A surface that mixes oily side chains with charged ones poses a double problem: a binder has to cover the nonpolar groups closely, yet offer a partner to any charge it shields from water. The site considered here, a largely helical face of a bacterial type II toxin-antitoxin system RelE/ParE family toxin, was of this kind, and the binder was an antibody Fv. All structures and outcomes below were computed, and none was measured.

Target sequence: MHSWTIEFVNSEAEAEFLALPADIKARLDRIILLIMEYGLERIGEPNIKHLRGKLWELRAHGRTGQARSIHATMTGRRIIILRSFIKKTAKTPERGITLALARLKKLEP

Starting design: VH: EVKLVESGGGLVQPGGSLTLSCATSGFTIKRSFMYWVRQTPEKRLEWVAYISFSYNSAYYSDAVKGRFTISRDNAKNTLFLQMSRLKSEDTAVYYCARITPPGILYWGQGTSVTVSS VL: DVVMTQTPLSLPVSLGDQASISCRSSQSLEDDLDDTFLHWYLQKPGQSPKLLIYKADSRSSGVPDRFSGSGSGTDFTLKISRVEAEDLGVYFCSQDLNLPDVTFGGGTKLEIK

Predicted structure:
Amino acid sequence: MHSWTIEFVNSEAEAEFLALPADIKARLDRIILLIMEYGLERIGEPNIKHLRGKLWELRAHGRTGQARSIHATMTGRRIIILRSFIKKTAKTPERGITLALARLKKLEP
Amino acid sequence: EVKLVESGGGLVQPGGSLTLSCATSGFTIKRSFMYWVRQTPEKRLEWVAYISFSYNSAYYSDAVKGRFTISRDNAKNTLFLQMSRLKSEDTAVYYCARITPPGILYWGQGTSVTVSS
Amino acid sequence: DVVMTQTPLSLPVSLGDQASISCRSSQSLEDDLDDTFLHWYLQKPGQSPKLLIYKADSRSSGVPDRFSGSGSGTDFTLKISRVEAEDLGVYFCSQDLNLPDVTFGGGTKLEIK
Repeated sequence: MHSWTIEFVNSEAEAEFLALPADIKARLDRIILLIMEYGLERIGEPNIKHLRGKLWELRAHGRTGQARSIHATMTGRRIIILRSFIKKTAKTPERGITLALARLKKLEP
Repeated sequence: EVKLVESGGGLVQPGGSLTLSCATSGFTIKRSFMYWVRQTPEKRLEWVAYISFSYNSAYYSDAVKGRFTISRDNAKNTLFLQMSRLKSEDTAVYYCARITPPGILYWGQGTSVTVSS
Repeated sequence: DVVMTQTPLSLPVSLGDQASISCRSSQSLEDDLDDTFLHWYLQKPGQSPKLLIYKADSRSSGVPDRFSGSGSGTDFTLKISRVEAEDLGVYFCSQDLNLPDVTFGGGTKLEIK
């Protein structure tokens, strides 16, 4: 069995994730475990959506009913969390995608 | 080879404190999902504490909330459970466990905690 | 919280017998992907629990084919077709549908009658 790893791209990404409500973080933990088992391509809606390039959105709903999401990338059996946020609409704001892509670009040499 | 070895158990009086350790090898604890699970004298298994891949994402069962603290030392590849204000109901064998896909627990050997006056 | 009810609590057998253990959950253990979050562990005397069956019906590496798991939704069964001495111990079902909530059945002690 090949070991998967999970990383935050930077300390800001980690702080954003930690600020999420506990029930949301636990649901995202489940989604991450499923990605580790099956790979991103096998896990479809409603849990995961491909956005563009190497950028993916992981989705969870908490007891409050608000959608919570993380943007992540996967390379070489590594899941790298780029940002975490509260999604107030079905569409991800472009500023959030721009930030995630900027963080992704800094990860790639 | 993945190994988990618990230590630090013993006999303690009600209201006392104890810290359990789990030495791990064969994987990186820093980015792992870890549990403390206990087995009561009646042989029931109960999750106690859970730490997500991030240090600060710690969770506790209702029975231990406010009394126990889970933590890890990445440099020593070691998981901890700090227990305070111990009650007789906390008497159990405490297992360190790693959860991996698809949700499988891999258990250490356990360390015994007895809370008795 | 998901309650796991396991029966029987004690199962005396003769070597070579078939054994059957039931596990029921208070809610479905299947998610939207039709994954089943039900696992079986064997705890031999003096040992920690070891994985036997994962996702209801998949044998862990090294587990003999005399062990089989079945079931879906809320009702699950573990069968041992021919009990051997090394199979004696306590069997636990577990669920991990919604982390961190991992809950276990009360255990079934398989012992020689």

Heavy- and light-chain residues carry the prefixes H: and L:, target residues carry none, and numbering is sequential along each chain. Each design was made from, and compared with, the best one so far, called the reference.

In the starting model, H:F53 in CDR-H2 lay against a hydrophobic patch formed by I6, F8, F17, I32 and I81. H:Y50 and H:S52 hydrogen-bonded to D29, while H:F33 covered D29, I32, L33 and M36. The light chain supplied salt bridges, from L:D96 to R30 and from L:K55 to E37.

The first design, H:F53S, gave a large predicted loss. The phenylalanine had reached across the hydrophobic patch, and with serine in its place the antibody could not be positioned reliably. A small polar side chain probably left too much of that surface uncovered.

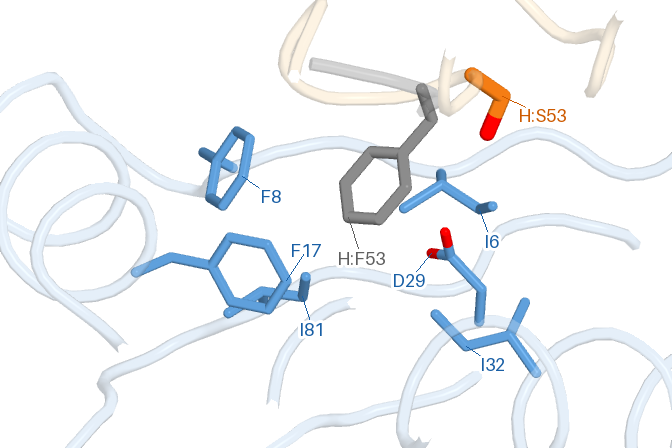
H:F53S is shown near I6, F8, F17, D29, I32 and I81, with the old side chain gray, the new one orange and target residues blue. In every panel, a dashed line is a polar contact in that particular model; the text counts only contacts that most of the models share.

H:Y50R, also in CDR-H2, was computed to be very unfavorable. The tyrosine had donated a hydrogen bond to D29, and the arginine variant yielded no trustworthy complex. Although arginine can pair with aspartate, the rigid placement of the hydroxyl may have mattered more than an opposite charge.

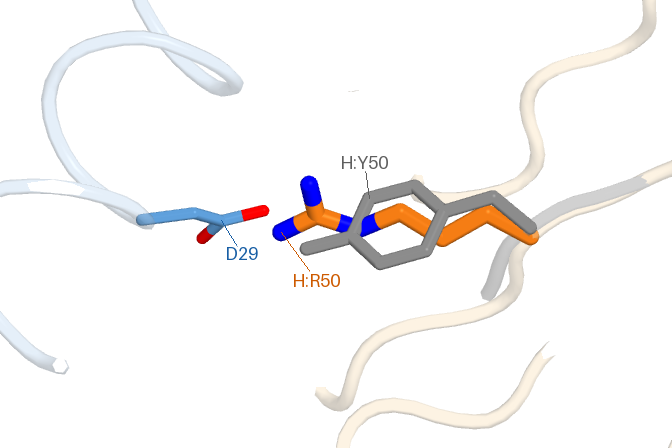
H:Y50R is shown beside D29, with the variant laid onto the reference pose.

Combining H:S54Y in CDR-H2 with L:D32N in CDR-L1 produced a predicted gain. The serine had touched F8 and hydrogen-bonded to E14. The tyrosine instead spread over I6, F8, F17, I32 and I81 and bonded to D29, while neighboring H:Y55 gained contact with F8, F17 and L18. L:N32 rested against P46, which the aspartate had only grazed. The added aromatic coverage plausibly outweighed losses such as the H:S52 bond to D29, although neither mutation was tested alone. Both were carried forward in the new reference.

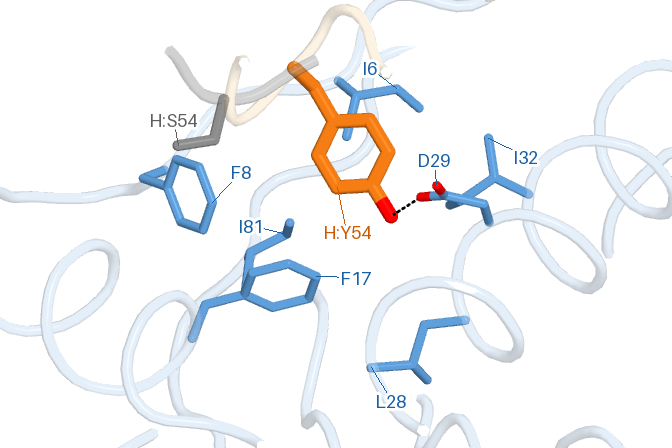
H:S54Y is shown among I6, F8, F17, L28, D29, I32 and I81.

With H:Y55M and L:L99F, the antibody was expected to be a much weaker binder. H:Y55 had contacted F8, F17, L18 and K25 and hydrogen-bonded to D29; methionine kept only F17 and K25. In CDR-L3, L:F99 added L33 to the leucine's contact with R30. The missing ring and hydroxyl offered one explanation, but the phenylalanine could also have contributed.

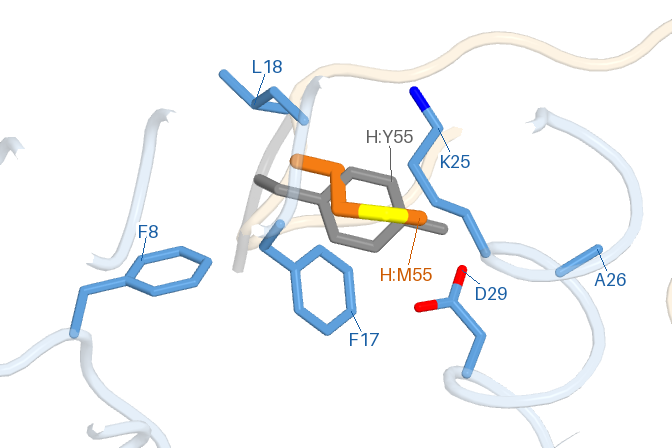
H:Y55M is shown with F8, F17, L18, K25, A26 and D29.

The pair H:F33Y and H:Y54F led to a predicted loss. In effect, a hydroxyl moved from CDR-H2 to CDR-H1. H:F54 still covered the hydrophobic patch but could no longer bond to D29, whereas H:Y33 gained a bond to D29 and gave up I32. Hydrogen bonds to the same carboxylate were apparently not interchangeable once the surrounding packing changed.

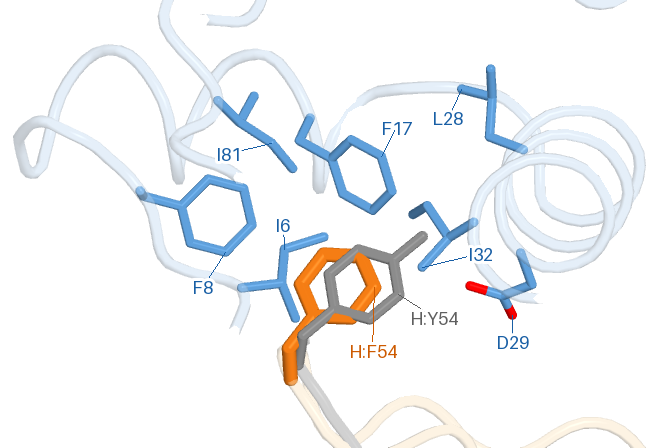
H:Y54F is shown among I6, F8, F17, L28, D29, I32 and I81.

A large predicted loss followed from H:F33E with L:L97F. H:F33 had lain against D29, I32 and L33, while L:L97 in CDR-L3 had scarcely reached R30. No dependable binding geometry emerged. Glutamate would have put a negative charge beside both D29 and nonpolar side chains, a likely liability, though its effect was not separated from that of the bulkier L:F97.

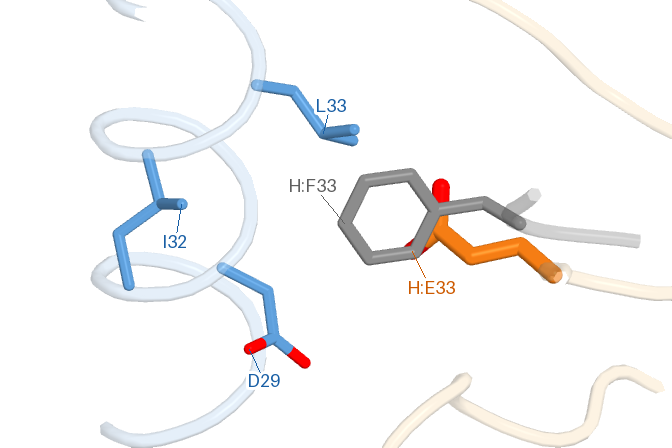
H:F33E is shown near D29, I32 and L33.

H:F33L together with H:Y55W was computed to be strongly unfavorable. Leucine retained D29 and L33 but lost I32. Tryptophan extended to I6 and I32, abandoning K25 and the bond to D29, and H:Y54 lost its own contacts with F17 and D29. The larger ring may have displaced its neighbor, so that the new hydrophobic contacts came at the expense of existing ones.

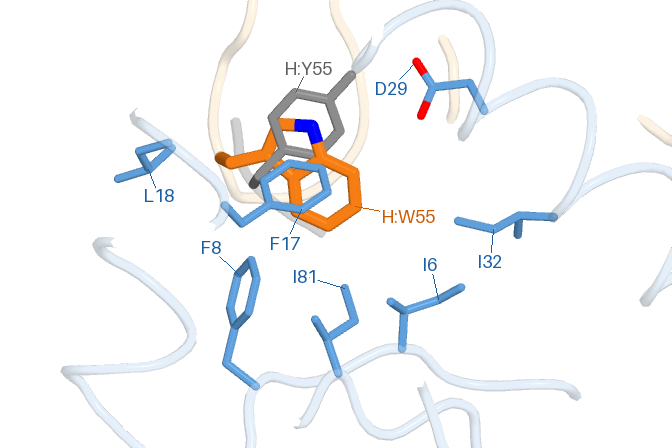
H:Y55W is shown among I6, F8, F17, L18, D29, I32 and I81.

The design carrying H:S52D and L:L99V was expected to bind far more weakly. In the reference, H:S52 sat just within reach of D29 and L:L99 leaned on R30; the variant had no reliable placement. Repulsion between the aspartates and the shorter reach of valine were both possible causes.

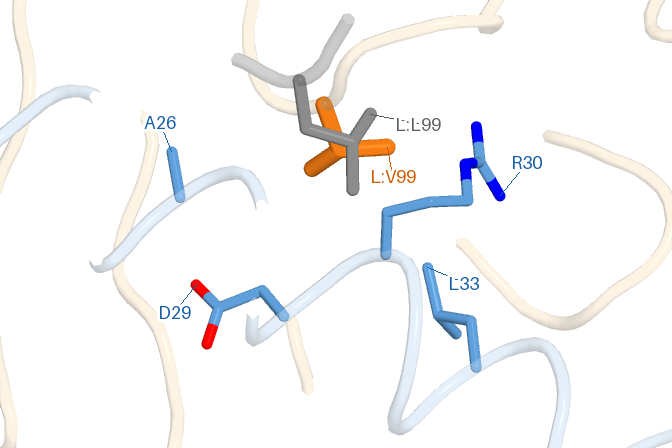
L:L99V is shown near A26, D29, R30 and L33, with the variant laid onto the reference pose.

On its own, L:L97P brought a large predicted loss. The leucine's marginal contact with R30 became an equally marginal one with R27. L:D31 formed a salt bridge to R27, but H:F33 lost I32, H:Y55 lost K25 and L:L33 lost I43. Proline restricts the backbone and lacks an amide hydrogen, so it may have distorted CDR-L3 next to the charge-pairing L:D96.

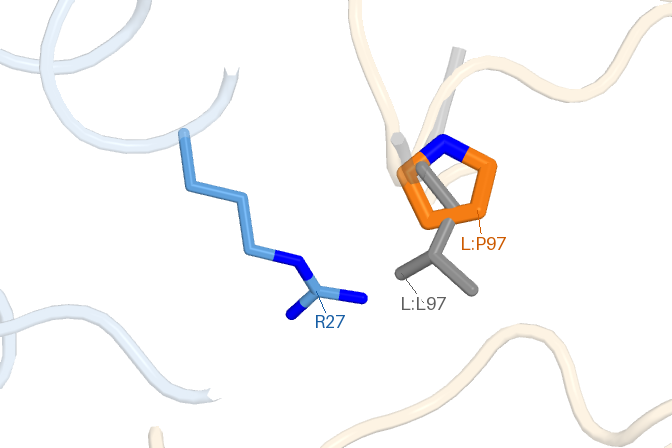
L:L97P is shown near R27, with the reference binder laid onto the new pose.

H:P101N in CDR-H3 and L:D34G in CDR-L1 together were computed to be neutral. The proline had contacted L33, M36 and E37, whereas asparagine concentrated on E37 and hydrogen-bonded to it. Neither L:D34 nor L:G34 engaged the target consistently. The new bond may have offset the lost packing, and the reference was kept.

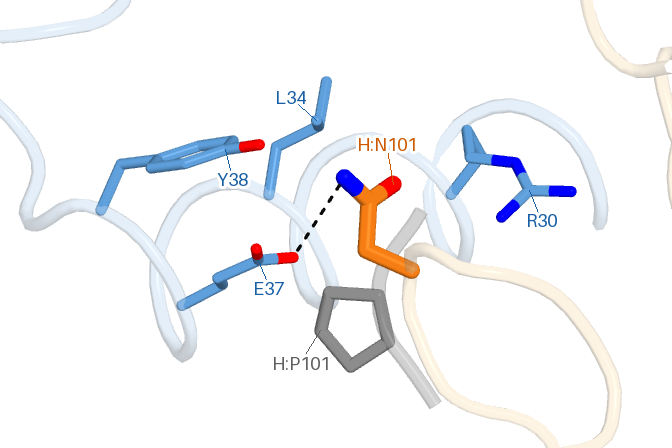
H:P101N is shown with R30, L34, E37 and Y38, with the reference binder laid onto the new pose.

L:D31P in CDR-L1 was computed to be unfavorable. Neither side chain made a lasting target contact, yet the antibody shifted. H:F53 gained F8 and I32 and H:S52 regained its bond to D29, while H:Y54 lost I6 and its D29 bond and H:F33 lost I32. The effect was presumably indirect, through the shape of the loop.

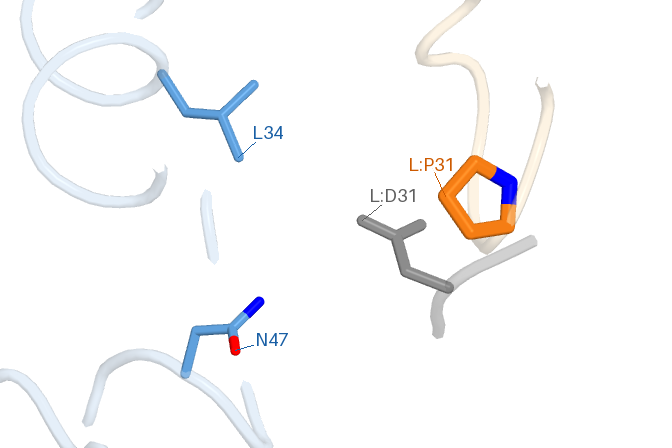
L:D31P is shown near L34 and N47.

H:P102W in CDR-H3 was expected to give a weaker binder. The proline's backbone had hydrogen-bonded to R30. Tryptophan traded that bond for contact with L34 and a hydrogen bond to Y38, and L:L33 lost I43. The loop shape imposed by proline may have been worth more than these additions.

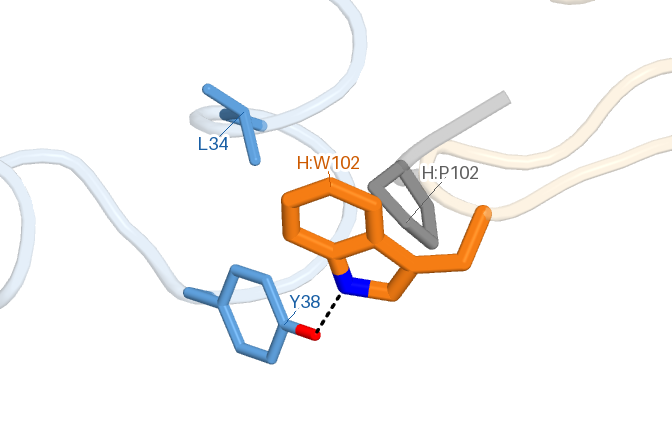
H:P102W is shown with L34 and Y38, with the reference binder laid onto the new pose.

L:D35I in CDR-L1 yielded a predicted gain. The aspartate had touched Y38 and hydrogen-bonded to it; isoleucine kept the contact without the bond. Burying a carboxylate is costly, and a nonpolar side chain probably suited the aromatic ring better. Across the interface, H:F53 gained F8 and F17 and H:S52 bonded to D29, while H:Y54 lost I6 and its D29 bond and H:F33 lost I32. A similar rearrangement had accompanied the predicted loss with L:D31P, so it was unlikely to explain the gain alone. L:D35I joined the reference.

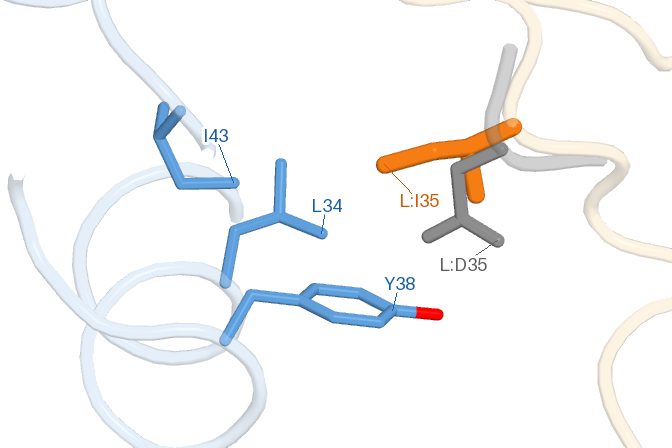
L:D35I is shown beside L34, Y38 and I43.

For H:P102N, the result was a predicted loss. In this reference the proline only brushed E37, and asparagine only brushed Y38. However, H:P101 lost M36, H:F53 lost F17, and L:K55 exchanged its salt bridge to E37 for a hydrogen bond to Y38. As with tryptophan, removing the proline may have loosened a loop that positioned other contacts.

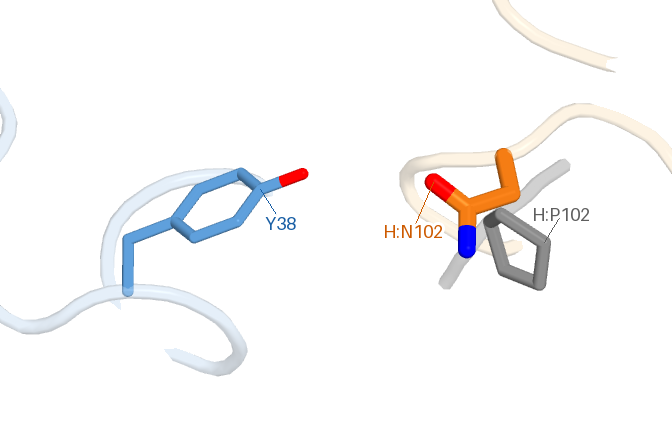
H:P102N is shown near Y38, with the reference binder laid onto the new pose.

H:K30S in CDR-H1 was computed to be unfavorable. Neither lysine nor serine held a stable contact with the target, while H:F33 gained I32 and L:K55 gained a bond to Y38. These contacts did not account for the outcome.

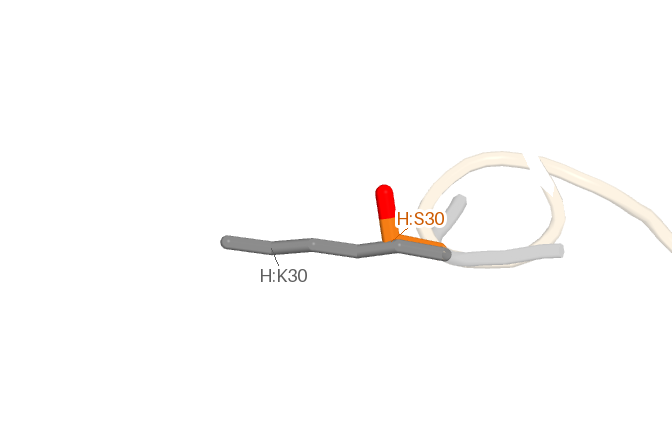
H:K30S is shown with no target residue close enough to be drawn.

The best design overall therefore carried H:S54Y, L:D32N and L:D35I. It was expected to be a much stronger binder than the starting antibody, although its modelled interface was only moderately certain.

Final design: VH: EVKLVESGGGLVQPGGSLTLSCATSGFTIKRSFMYWVRQTPEKRLEWVAYISFYYNSAYYSDAVKGRFTISRDNAKNTLFLQMSRLKSEDTAVYYCARITPPGILYWGQGTSVTVSS VL: DVVMTQTPLSLPVSLGDQASISCRSSQSLEDNLDITFLHWYLQKPGQSPKLLIYKADSRSSGVPDRFSGSGSGTDFTLKISRVEAEDLGVYFCSQDLNLPDVTFGGGTKLEIK

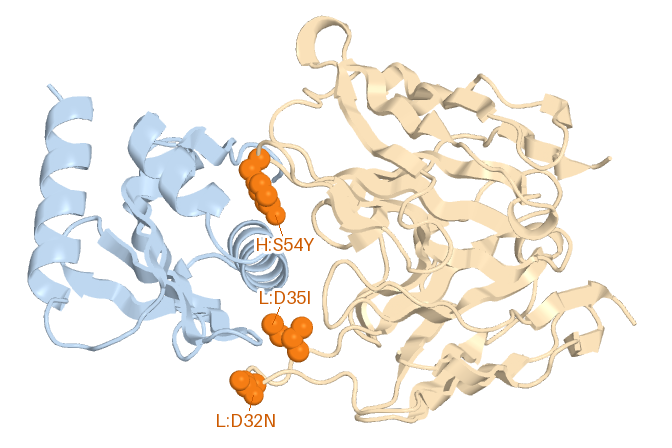
The final complex is shown with the target pale blue, the binder pale orange and the side chains that differ from the start as orange spheres.

For this target, the predictions favored broad aromatic coverage from CDR-H2. In the final model, H:F53 lay on I6, F8, F17, I32 and I81, H:Y54 on F8, F17, L18 and K25, and H:Y55 on L18, with H:F33 covering L33 and M36 nearby. D29 was met by the neutral hydroxyls of H:Y50 and H:S52, and R30 and E37 by the opposite charges of L:D96 and L:K55. CDR-L1 did best with nonpolar L:I35 against Y38 and neutral L:N32 by P46, the latter tested only alongside H:S54Y.

The predictions argued against a small polar residue at H:53, arginine at H:50, new prolines at L:31 or L:97, and the replacements tried for H:P102 and H:K30. More tentatively, because the evidence came from paired mutations, they disfavored acidic side chains near D29 and substitutions for H:F33 or H:Y55.